# Editing a Minibinder Against 3'-Phosphatase, 5'-Polynucleotide Kinase

## The surface being covered

The target is 3'-phosphatase, 5'-polynucleotide kinase, an enzyme that remodels the ends of nucleic acid strands. The binder covers a patch made of helix faces and two loops. Part of the patch is greasy and aromatic, and part is strongly acidic. The binder is a 90-residue minibinder whose helix 1 runs across the middle of this surface, with helices 2 and 3 contributing at the edges.

The structures are computed models, and whether each mutation strengthens or weakens binding is likewise a computed prediction that no experiment has checked.

Target sequence: MSKMLYIVRGLPGSGKSTLASALSLEGLYPHFENDMFWYDDDGNYNWDASKVTLAAKWCKDNVEDMMRMGYDRIVVSNTFTKEKYVQEYIDMAISHRYSYTVIVVENRHGSKSIHDVPDRVVDRMERQLKNCIKLK

Starting binder sequence: MPKKFFKQMIYFLSKKVKPESEEDKKIIKEIKKLFASLLKSKPLSEKSQKEIEKARVEVILAFIENGGKVSTKNLKKLLKQLKKAKKSLQ

Predicted complex (target, then binder):
Amino acid sequence: MSKMLYIVRGLPGSGKSTLASALSLEGLYPHFENDMFWYDDDGNYNWDASKVTLAAKWCKDNVEDMMRMGYDRIVVSNTFTKEKYVQEYIDMAISHRYSYTVIVVENRHGSKSIHDVPDRVVDRMERQLKNCIKLK
Amino acid sequence: MPKKFFKQMIYFLSKKVKPESEEDKKIIKEIKKLFASLLKSKPLSEKSQKEIEKARVEVILAFIENGGKVSTKNLKKLLKQLKKAKKSLQ
């Protein structure tokens, strides 16, 4: 009977997507990320800096539509380095009478970013994420 | 199954599934094209949505149960239901 939104936060390479995939049972439950917006009809990844705001809106709109349909579990996973973006999903869950849980994946397992993200960028993201994780 | 799941399925088939045969690669490519086409189409009937959802669930469950490998049989069932749904809109 309880309806739950899982909000999964983590830096690139943290295992965030792996956890989110497990929580959603590989998409049996709705699972969205901003990054999914970039896949075209052929499955090619086509990132476009001019559409970053559209990708974020697309992700929020999909999550809200699943709440309107009453799915028992919904998963959203992004880096979420700024608290205001997490709060947007929390406010959405509250307005649709969903419970929510914020899960932070902080362990990089000693590995560097798989996608060659510079260490300084990763460190900045980590600092931003820690500042957003104000005492639960 | 709402059309919003169609983009999620395109992502799953593109990123999570690693087809081992040329037959599966061809089937997956066709499935992705049909999902993309149906995203742009008028609303599907509830019957079509239920049949697609059933076939989708079978693909995902087989993937999970087989350690990340898809079943060609389940891919063919999904393809059949997508073709049927597209035809019903014409």
């Amino acid at each position: 009977m309880s309806k739950m939104l899982y909000i999964v936060r983590g830096l690139p390479g943290s295992g965030k997507s792996t956890l989110a995939s497990a929580l959603s049972l590989e998409g049996l439950y709705p699972h969205f990320e901003n990054d999914m917006f970039w896949y075209d009809d052929d499955g090619n990844y086509n990132w476009d800096a001019s559409k970053v705001t559209l990708a974020a809106k697309w992700c929020k709109d999909n999550v809200e539509d699943m709440m309107r349909m009453g799915y028992d579990r919904i998963v959203v996973s992004n880096t979420f380095t700024k608290e205001k973006y997490v709060q947007e999903y929390i406010d959405m869950a509250i307005s649709h009478r969903y419970s929510y849980t914020v899960i932070v994946v902080e362990n990089r397992h000693g590995s560097k970013s798989i996608h060659d993200v510079p260490d300084r960028v990763v460190d900045r993201m980590e600092r931003q994420l820690k500042n957003c994780i104000k005492l639960k | 199954m709402p059309k919003k799941f169609f983009k999620q399925m395109i992502y799953f088939l593109s990123k999570k599934v690693k087809p081992e045969s040329e037959e599966d690669k061809k089937i997956i490519k066709e499935i992705k094209k049909l999902f993309a086409s149906l995203l742009k189409s008028k609303p599907l009937s509830e019957k079509s949505q239920k049949e697609i959802e059933k076939a989708r669930v079978e693909v995902i469950l087989a993937f999970i149960e087989n350690g990340g490998k898809v079943s060609t049989k389940n891919l063919k069932k999904l393809l059949k239901q997508l073709k049927k749904a597209k035809k019903s809109l014409q």

On the target, P30, M66 and Y71 form a greasy pocket beside W58, N62 and D65. H31, M36 and Y39 lie along the center. The acidic loop D40–D42 flanks one side, and L25–L28 the other. In the starting design, binder F5 fills the pocket, Y11 lies over the center, and helix 3 leans on target E26 and L28.

## Helix 1, from the D65 side to the acidic loop

The first candidate carries K4→Q. Binder K4 packs against target N62, D65 and M66 and forms a salt bridge with D65. Computed binding goes up by a large margin, so Q4 is carried forward. Q4 keeps the same three neighbors and trades the salt bridge for a hydrogen bond to D65, while binder K16 picks up a salt bridge with target E26. The contacts at position 4 alone don't explain so large a gain.

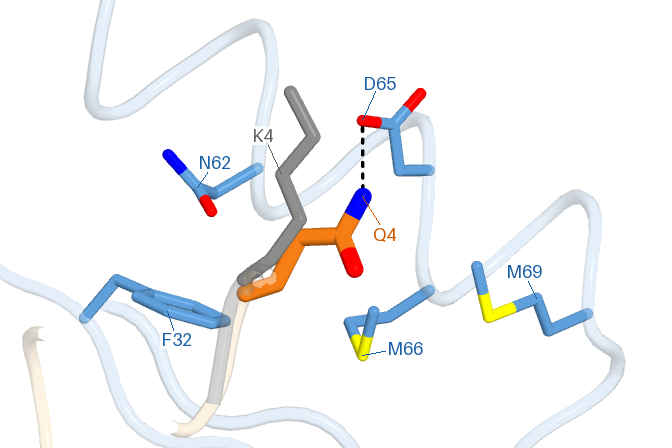
K4→Q, with the old side chain in gray, the new one in orange, and the target's F32, N62, D65, M66 and M69 in blue. These views use one predicted model apiece and draw its polar contacts as dashes; the text follows the consensus of the predictions, so the two can differ.

The next mutation is S14→Q, further along helix 1, where the small S14 sits against target G43. This one is expected to hurt, and S14 stays. Q14 makes only marginal contact with target D42 and G43, although binder F12 now reaches E26. A longer polar side chain may simply be too bulky here.

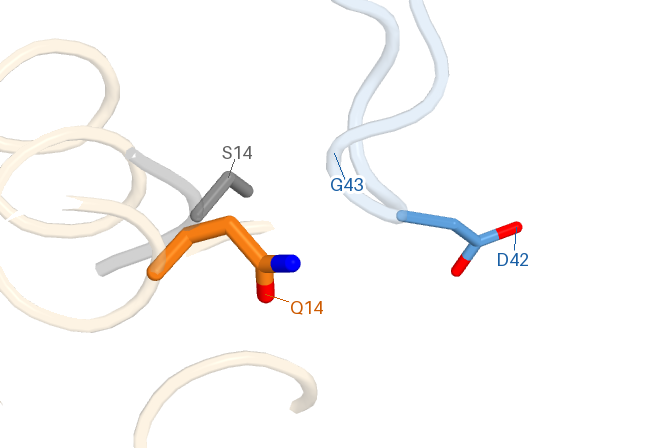
S14→Q beside target D42 and G43.

## The center of helix 1 and the edge of helix 3

Two mutations come together next: Y11→F and K16→V. Binder Y11 packs on target M36 and Y39, while K16 hydrogen-bonds to S21 and pairs with E26. The double mutant scores far below the current lead in predicted binding and is dropped. The model no longer settles on a reliable placement, so new contacts can't be read. Losing K16's positive charge near E26 is a plausible cause, but the pair can't be separated.

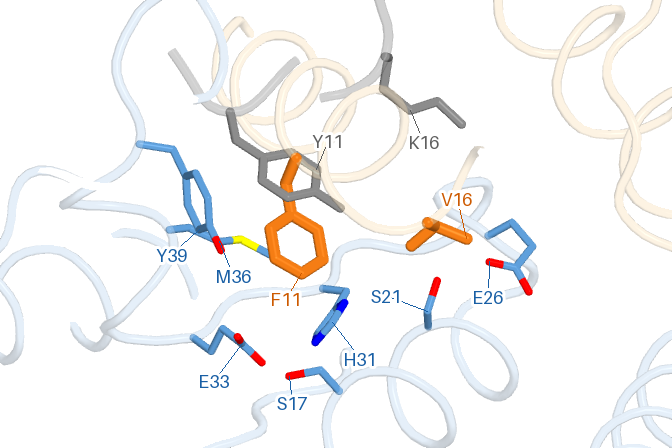
Y11→F and K16→V, with target S17, S21, E26, H31, E33, M36 and Y39.

On helix 3, F63→Y alters a residue that packs on target E26. Predicted affinity is essentially unchanged, and F63 stays. Y63 rests on E26 just as F63 does, which suggests that the aromatic ring matters more than the added hydroxyl.

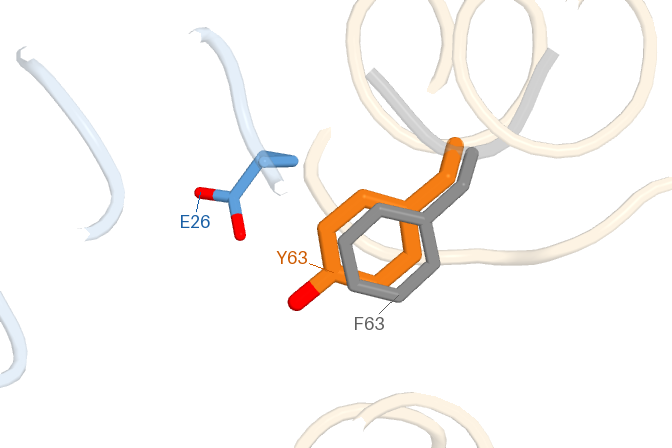
F63→Y against target E26.

Back at the center, Y11→W replaces the tyrosine that touches target M36 and Y39. The mutation is predicted to improve binding strongly, and W11 joins Q4 in the current lead. W11 keeps both contacts and adds H31. Its larger aromatic surface probably covers this part of the target better.

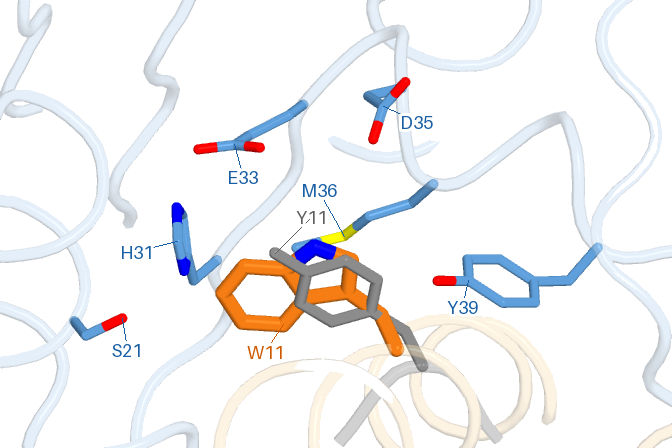
Y11→W, with target S21, H31, E33, D35, M36 and Y39.

## Position 8, and a second look at position 14

Binder Q8 now packs on target H31 and M36, and the next candidate makes it Q8→T. Predicted affinity is lower, so Q8 remains. T8 touches F32 instead. Elsewhere, Q4 loses its packing on D65, W11 its contact with H31, and S14 its contact with Y39; only L61 gains, against L28. The shorter side chain may not hold this neighborhood together as well.

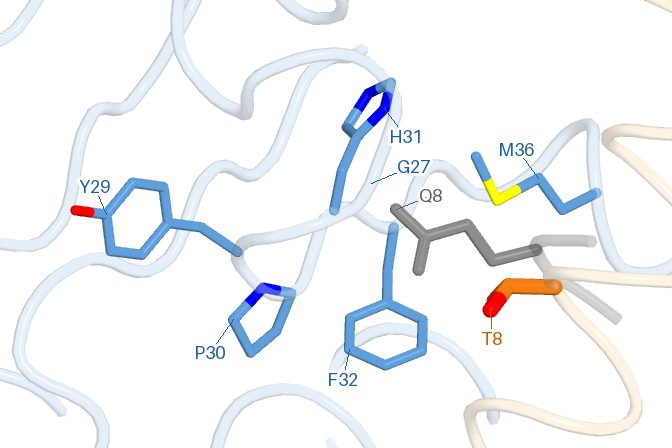
Q8→T, with target G27, Y29, P30, H31, F32 and M36.

Q8→N tests the same position, with the same starting contacts to H31 and M36. Computed binding goes down sharply, and the mutation is rejected. The modelled complex has no dependable placement, so there are no new contacts to interpret. Asparagine keeps glutamine's chemistry but is shorter, so reduced reach is a reasonable guess.

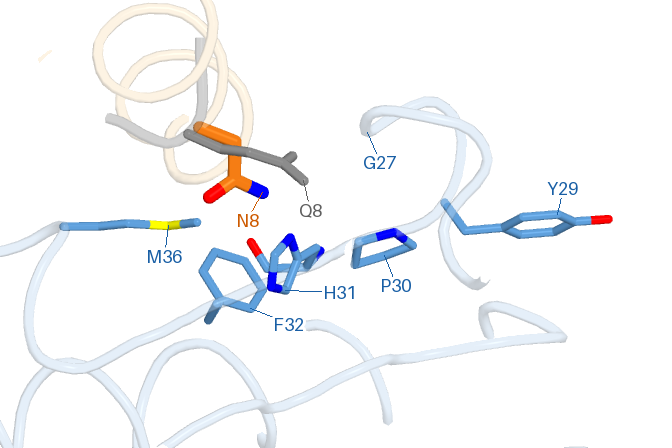
Q8→N, laid onto the earlier design's pose, with target G27, Y29, P30, H31, F32 and M36.

Position 14 returns with S14→P; in the current lead, S14 packs on target Y39. This mutation is predicted to impair binding severely, and S14 is kept. P14 has no lasting contact with the target, and nearby residues rearrange: Q4 gives up N62 and D65 for a hydrogen bond to the backbone of H31, F5 touches Y29, and Q8 hydrogen-bonds to the backbone of E26. Proline tends to disrupt the middle of a helix, which may be the cause.

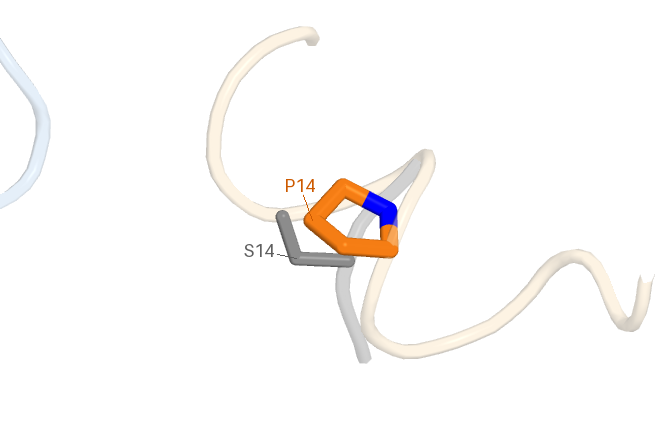
S14→P, with the old binder laid onto the new pose and no target residue close enough to be drawn.

## The aromatic anchors

A double candidate combines W11→H with F63→M. W11 covers target H31, M36 and Y39; F63 packs on E26. Predicted affinity is far lower, and both original residues stay. H11 retains M36 and Y39 but loses H31, while M63 still packs on E26. Q4, Q8 and S14 each lose a contact, though Q8 gains a hydrogen bond to the backbone of G27 and K16 one to S21. The smaller ring at position 11 is a likely contributor, but the pair hides each mutation's share.

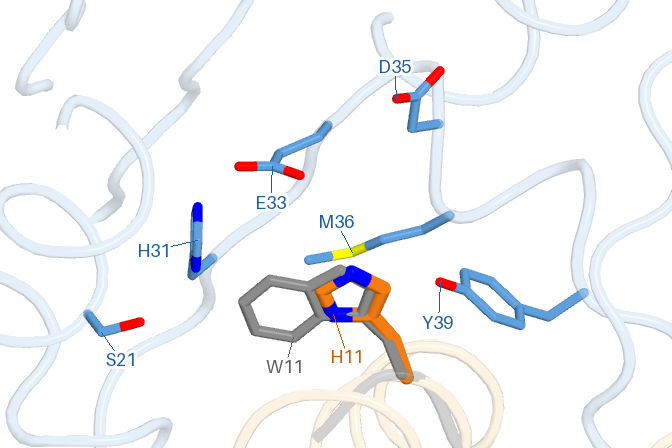
W11→H, with target S21, H31, E33, D35, M36 and Y39.

F5→N changes the residue seated against target P30, M66 and Y71. The candidate scores below the current lead in predicted binding, so F5 stays. N5 only grazes P30 and F32, and Q4 loses its packing on D65, while binder K32 gains G43. A small polar side chain is a poor match for a greasy pocket.

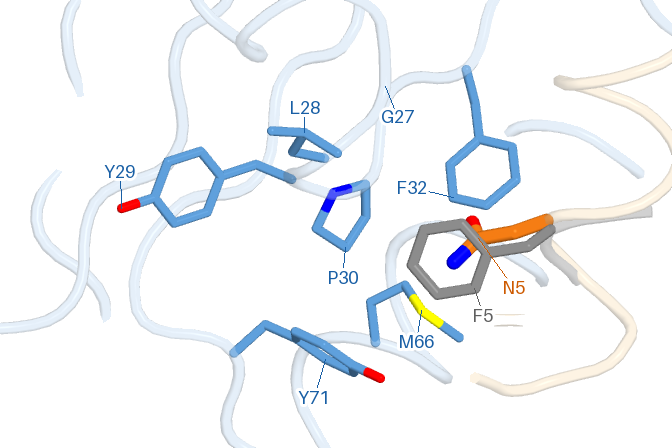
F5→N, with target G27, L28, Y29, P30, F32, M66 and Y71.

## The acidic loop and the helix 1 backbone contacts

On helix 2, A36→E replaces a small residue packed on target D41. Computed binding falls steeply, and A36 is retained. The model offers no trustworthy placement for E36. Repulsion is the natural suspect, since a negative side chain would face a loop that already holds D40, D41 and D42.

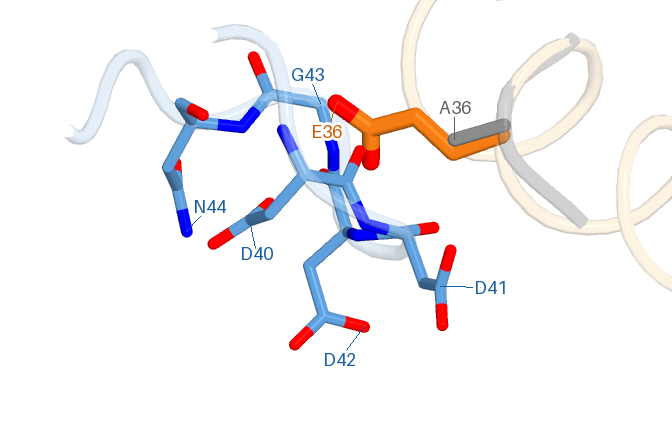
A36→E, laid onto the earlier design's pose, with target D40, D41, D42, G43 and N44.

Next come K7→R on helix 1 and L61→A on helix 3. K7 hydrogen-bonds to the backbone of target F37 and Y39 and packs on W58; L61 has only a glancing contact with L28. Together they are expected to hurt badly, and neither is kept. R7 still packs on W58 but loses the backbone hydrogen bonds, and A61 has no stable contact. The lost hydrogen bonds may matter, yet the loss can't be assigned to either mutation.

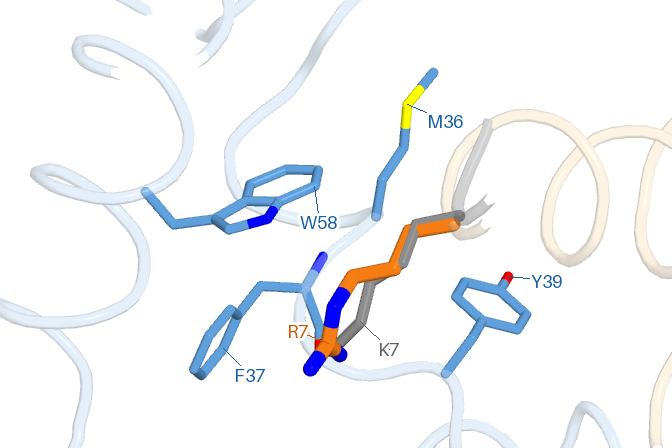
K7→R, with target M36, F37, Y39 and W58.

## Positions 8 and 15 together

This candidate pairs Q8→P with K15→E. Q8 packs on target H31 and M36, while K15 only brushes Y39. The pair is expected to help, and both mutations enter the current lead beside Q4 and W11. P8 packs on F32 and M36, E15 hydrogen-bonds to Y39, and K32 gains contact with G43. A compact nonpolar residue suits F32 and M36, and proline is generally easier to accommodate near a helix's start than at its middle. Which mutation drives the gain remains unknown.

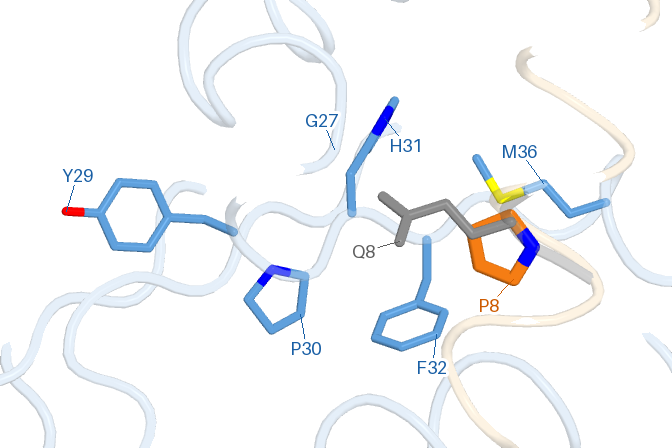
Q8→P, with target G27, Y29, P30, H31, F32 and M36.

## Charge at position 16, and a site off the interface

K16→L removes the binder's salt bridge with target E26. Predicted affinity drops heavily, so K16 stays. The model finds no dependable placement for the mutant. Leucine can't offer E26 a positive charge, which is the simplest explanation.

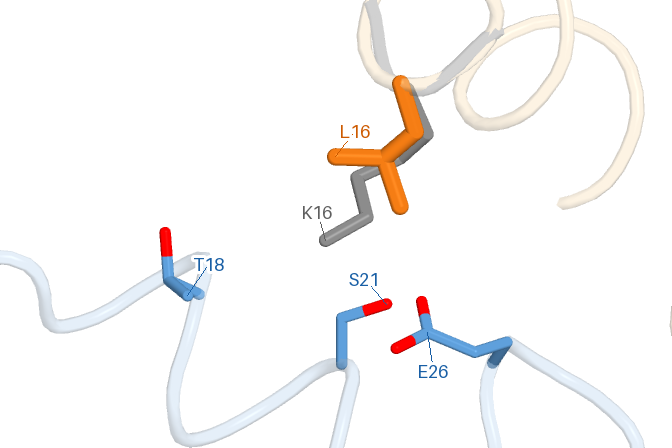
K16→L, laid onto the earlier design's pose, with target T18, S21 and E26.

G67→K lies in a binder loop with no lasting target contact. Computed binding holds level, and G67 stays. K67 doesn't reach the target either, so a neutral result makes sense.

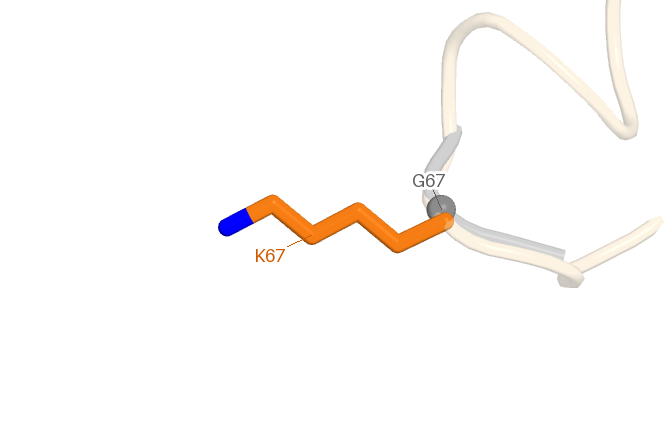
G67→K, with no target residue close enough to be drawn.

K16→R keeps a positive charge opposite target E26. In predicted binding it comes out even with the current lead, which keeps K16. R16 preserves the salt bridge and adds packing on T18 and S21 plus a hydrogen bond to S21. W11 also touches S17 and S21, and F12 reaches E26. These extra contacts bring no computed gain, so the shared charge may be what counts.

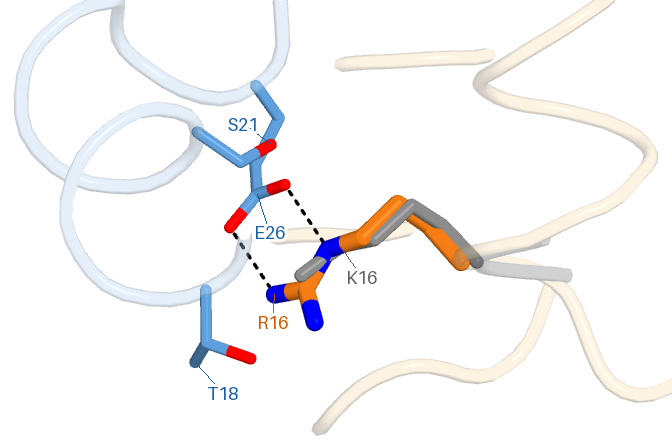
K16→R, with target T18, S21 and E26.

## Fine adjustments around the rim

Q4→N revisits the residue that packs on target F32, N62, D65 and M66 and hydrogen-bonds to D65. Predicted affinity barely moves, and Q4 stays. N4 packs on F32 and M66 and hydrogen-bonds to both N62 and D65. Either neutral, polar side chain appears to serve.

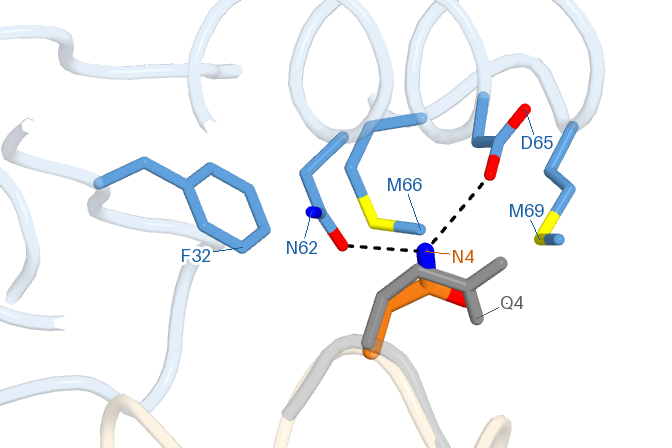
Q4→N, with target F32, N62, D65, M66 and M69.

On helix 2, K40→R alters a residue that packs on target D41 and forms a salt bridge with it. The prediction shows no meaningful change, and K40 is kept. R40 makes the same contacts, consistent with positive charge being the shared requirement.

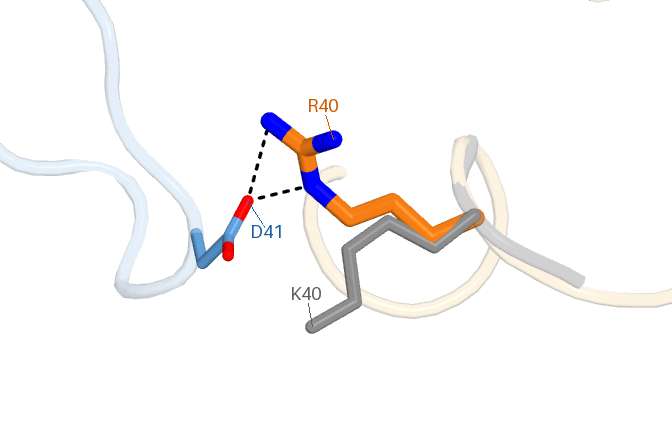
K40→R beside target D41.

The last candidate joins F12→L on helix 1 with R56→Q on helix 3. F12 only skims target E26, while R56 hydrogen-bonds to the backbone of G27. The double mutant is predicted to impair binding greatly, and both residues stay as they were. No reliable placement emerges, so the contacts can't show which change is responsible.

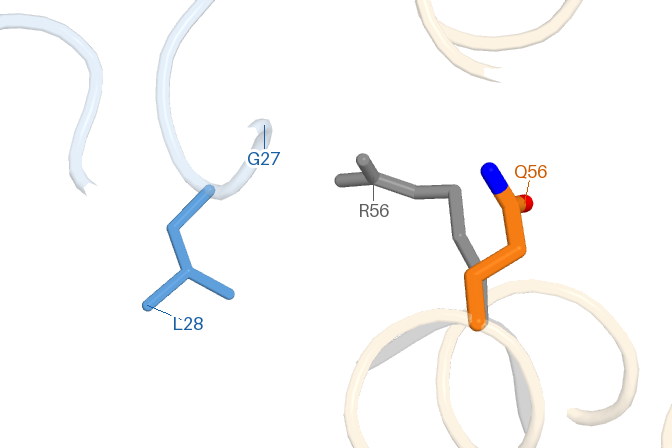
R56→Q, with target G27 and L28.

## The final design

The overall best is therefore the lead carrying K4→Q, Y11→W, Q8→P and K15→E, and its predicted affinity is far higher than the starting design's.

Final binder sequence: MPKQFFKPMIWFLSEKVKPESEEDKKIIKEIKKLFASLLKSKPLSEKSQKEIEKARVEVILAFIENGGKVSTKNLKKLLKQLKKAKKSLQ

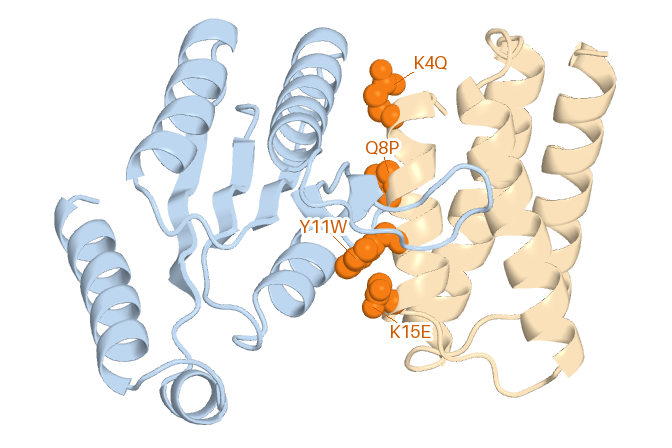
The whole final complex, with the target in pale blue, the binder in pale orange, and the side chains that differ from the start as orange spheres.

## What this target wants from a binder

The predictions favor a helix 1 with aromatic anchors. Position 11 does best with a large one: W is predicted to beat Y over target H31, M36 and Y39. Position 5 needs a greasy aromatic for P30, M66 and Y71, and polar N is disfavored. At position 4, beside N62 and D65, neutral Q or N is favored, and Q outscores K.

Charge should complement the target. Position 16 wants K or R opposite E26, not L. Position 40 accepts either K or R beside D41, but a negative residue at 36, near the same loop, is best avoided. Position 14 favors a small S over Q or P. At position 8, T and N are disfavored, while P looks promising only in combination with E15. On helix 3, F or Y serves equally well at 63.

Some advice is more tentative. Keeping K7, F12, R56 and L61 is prudent, but they were changed only in pairs, so their individual importance is unsettled. Position 67 appears free to vary, at least from G to K, because it doesn't touch the target.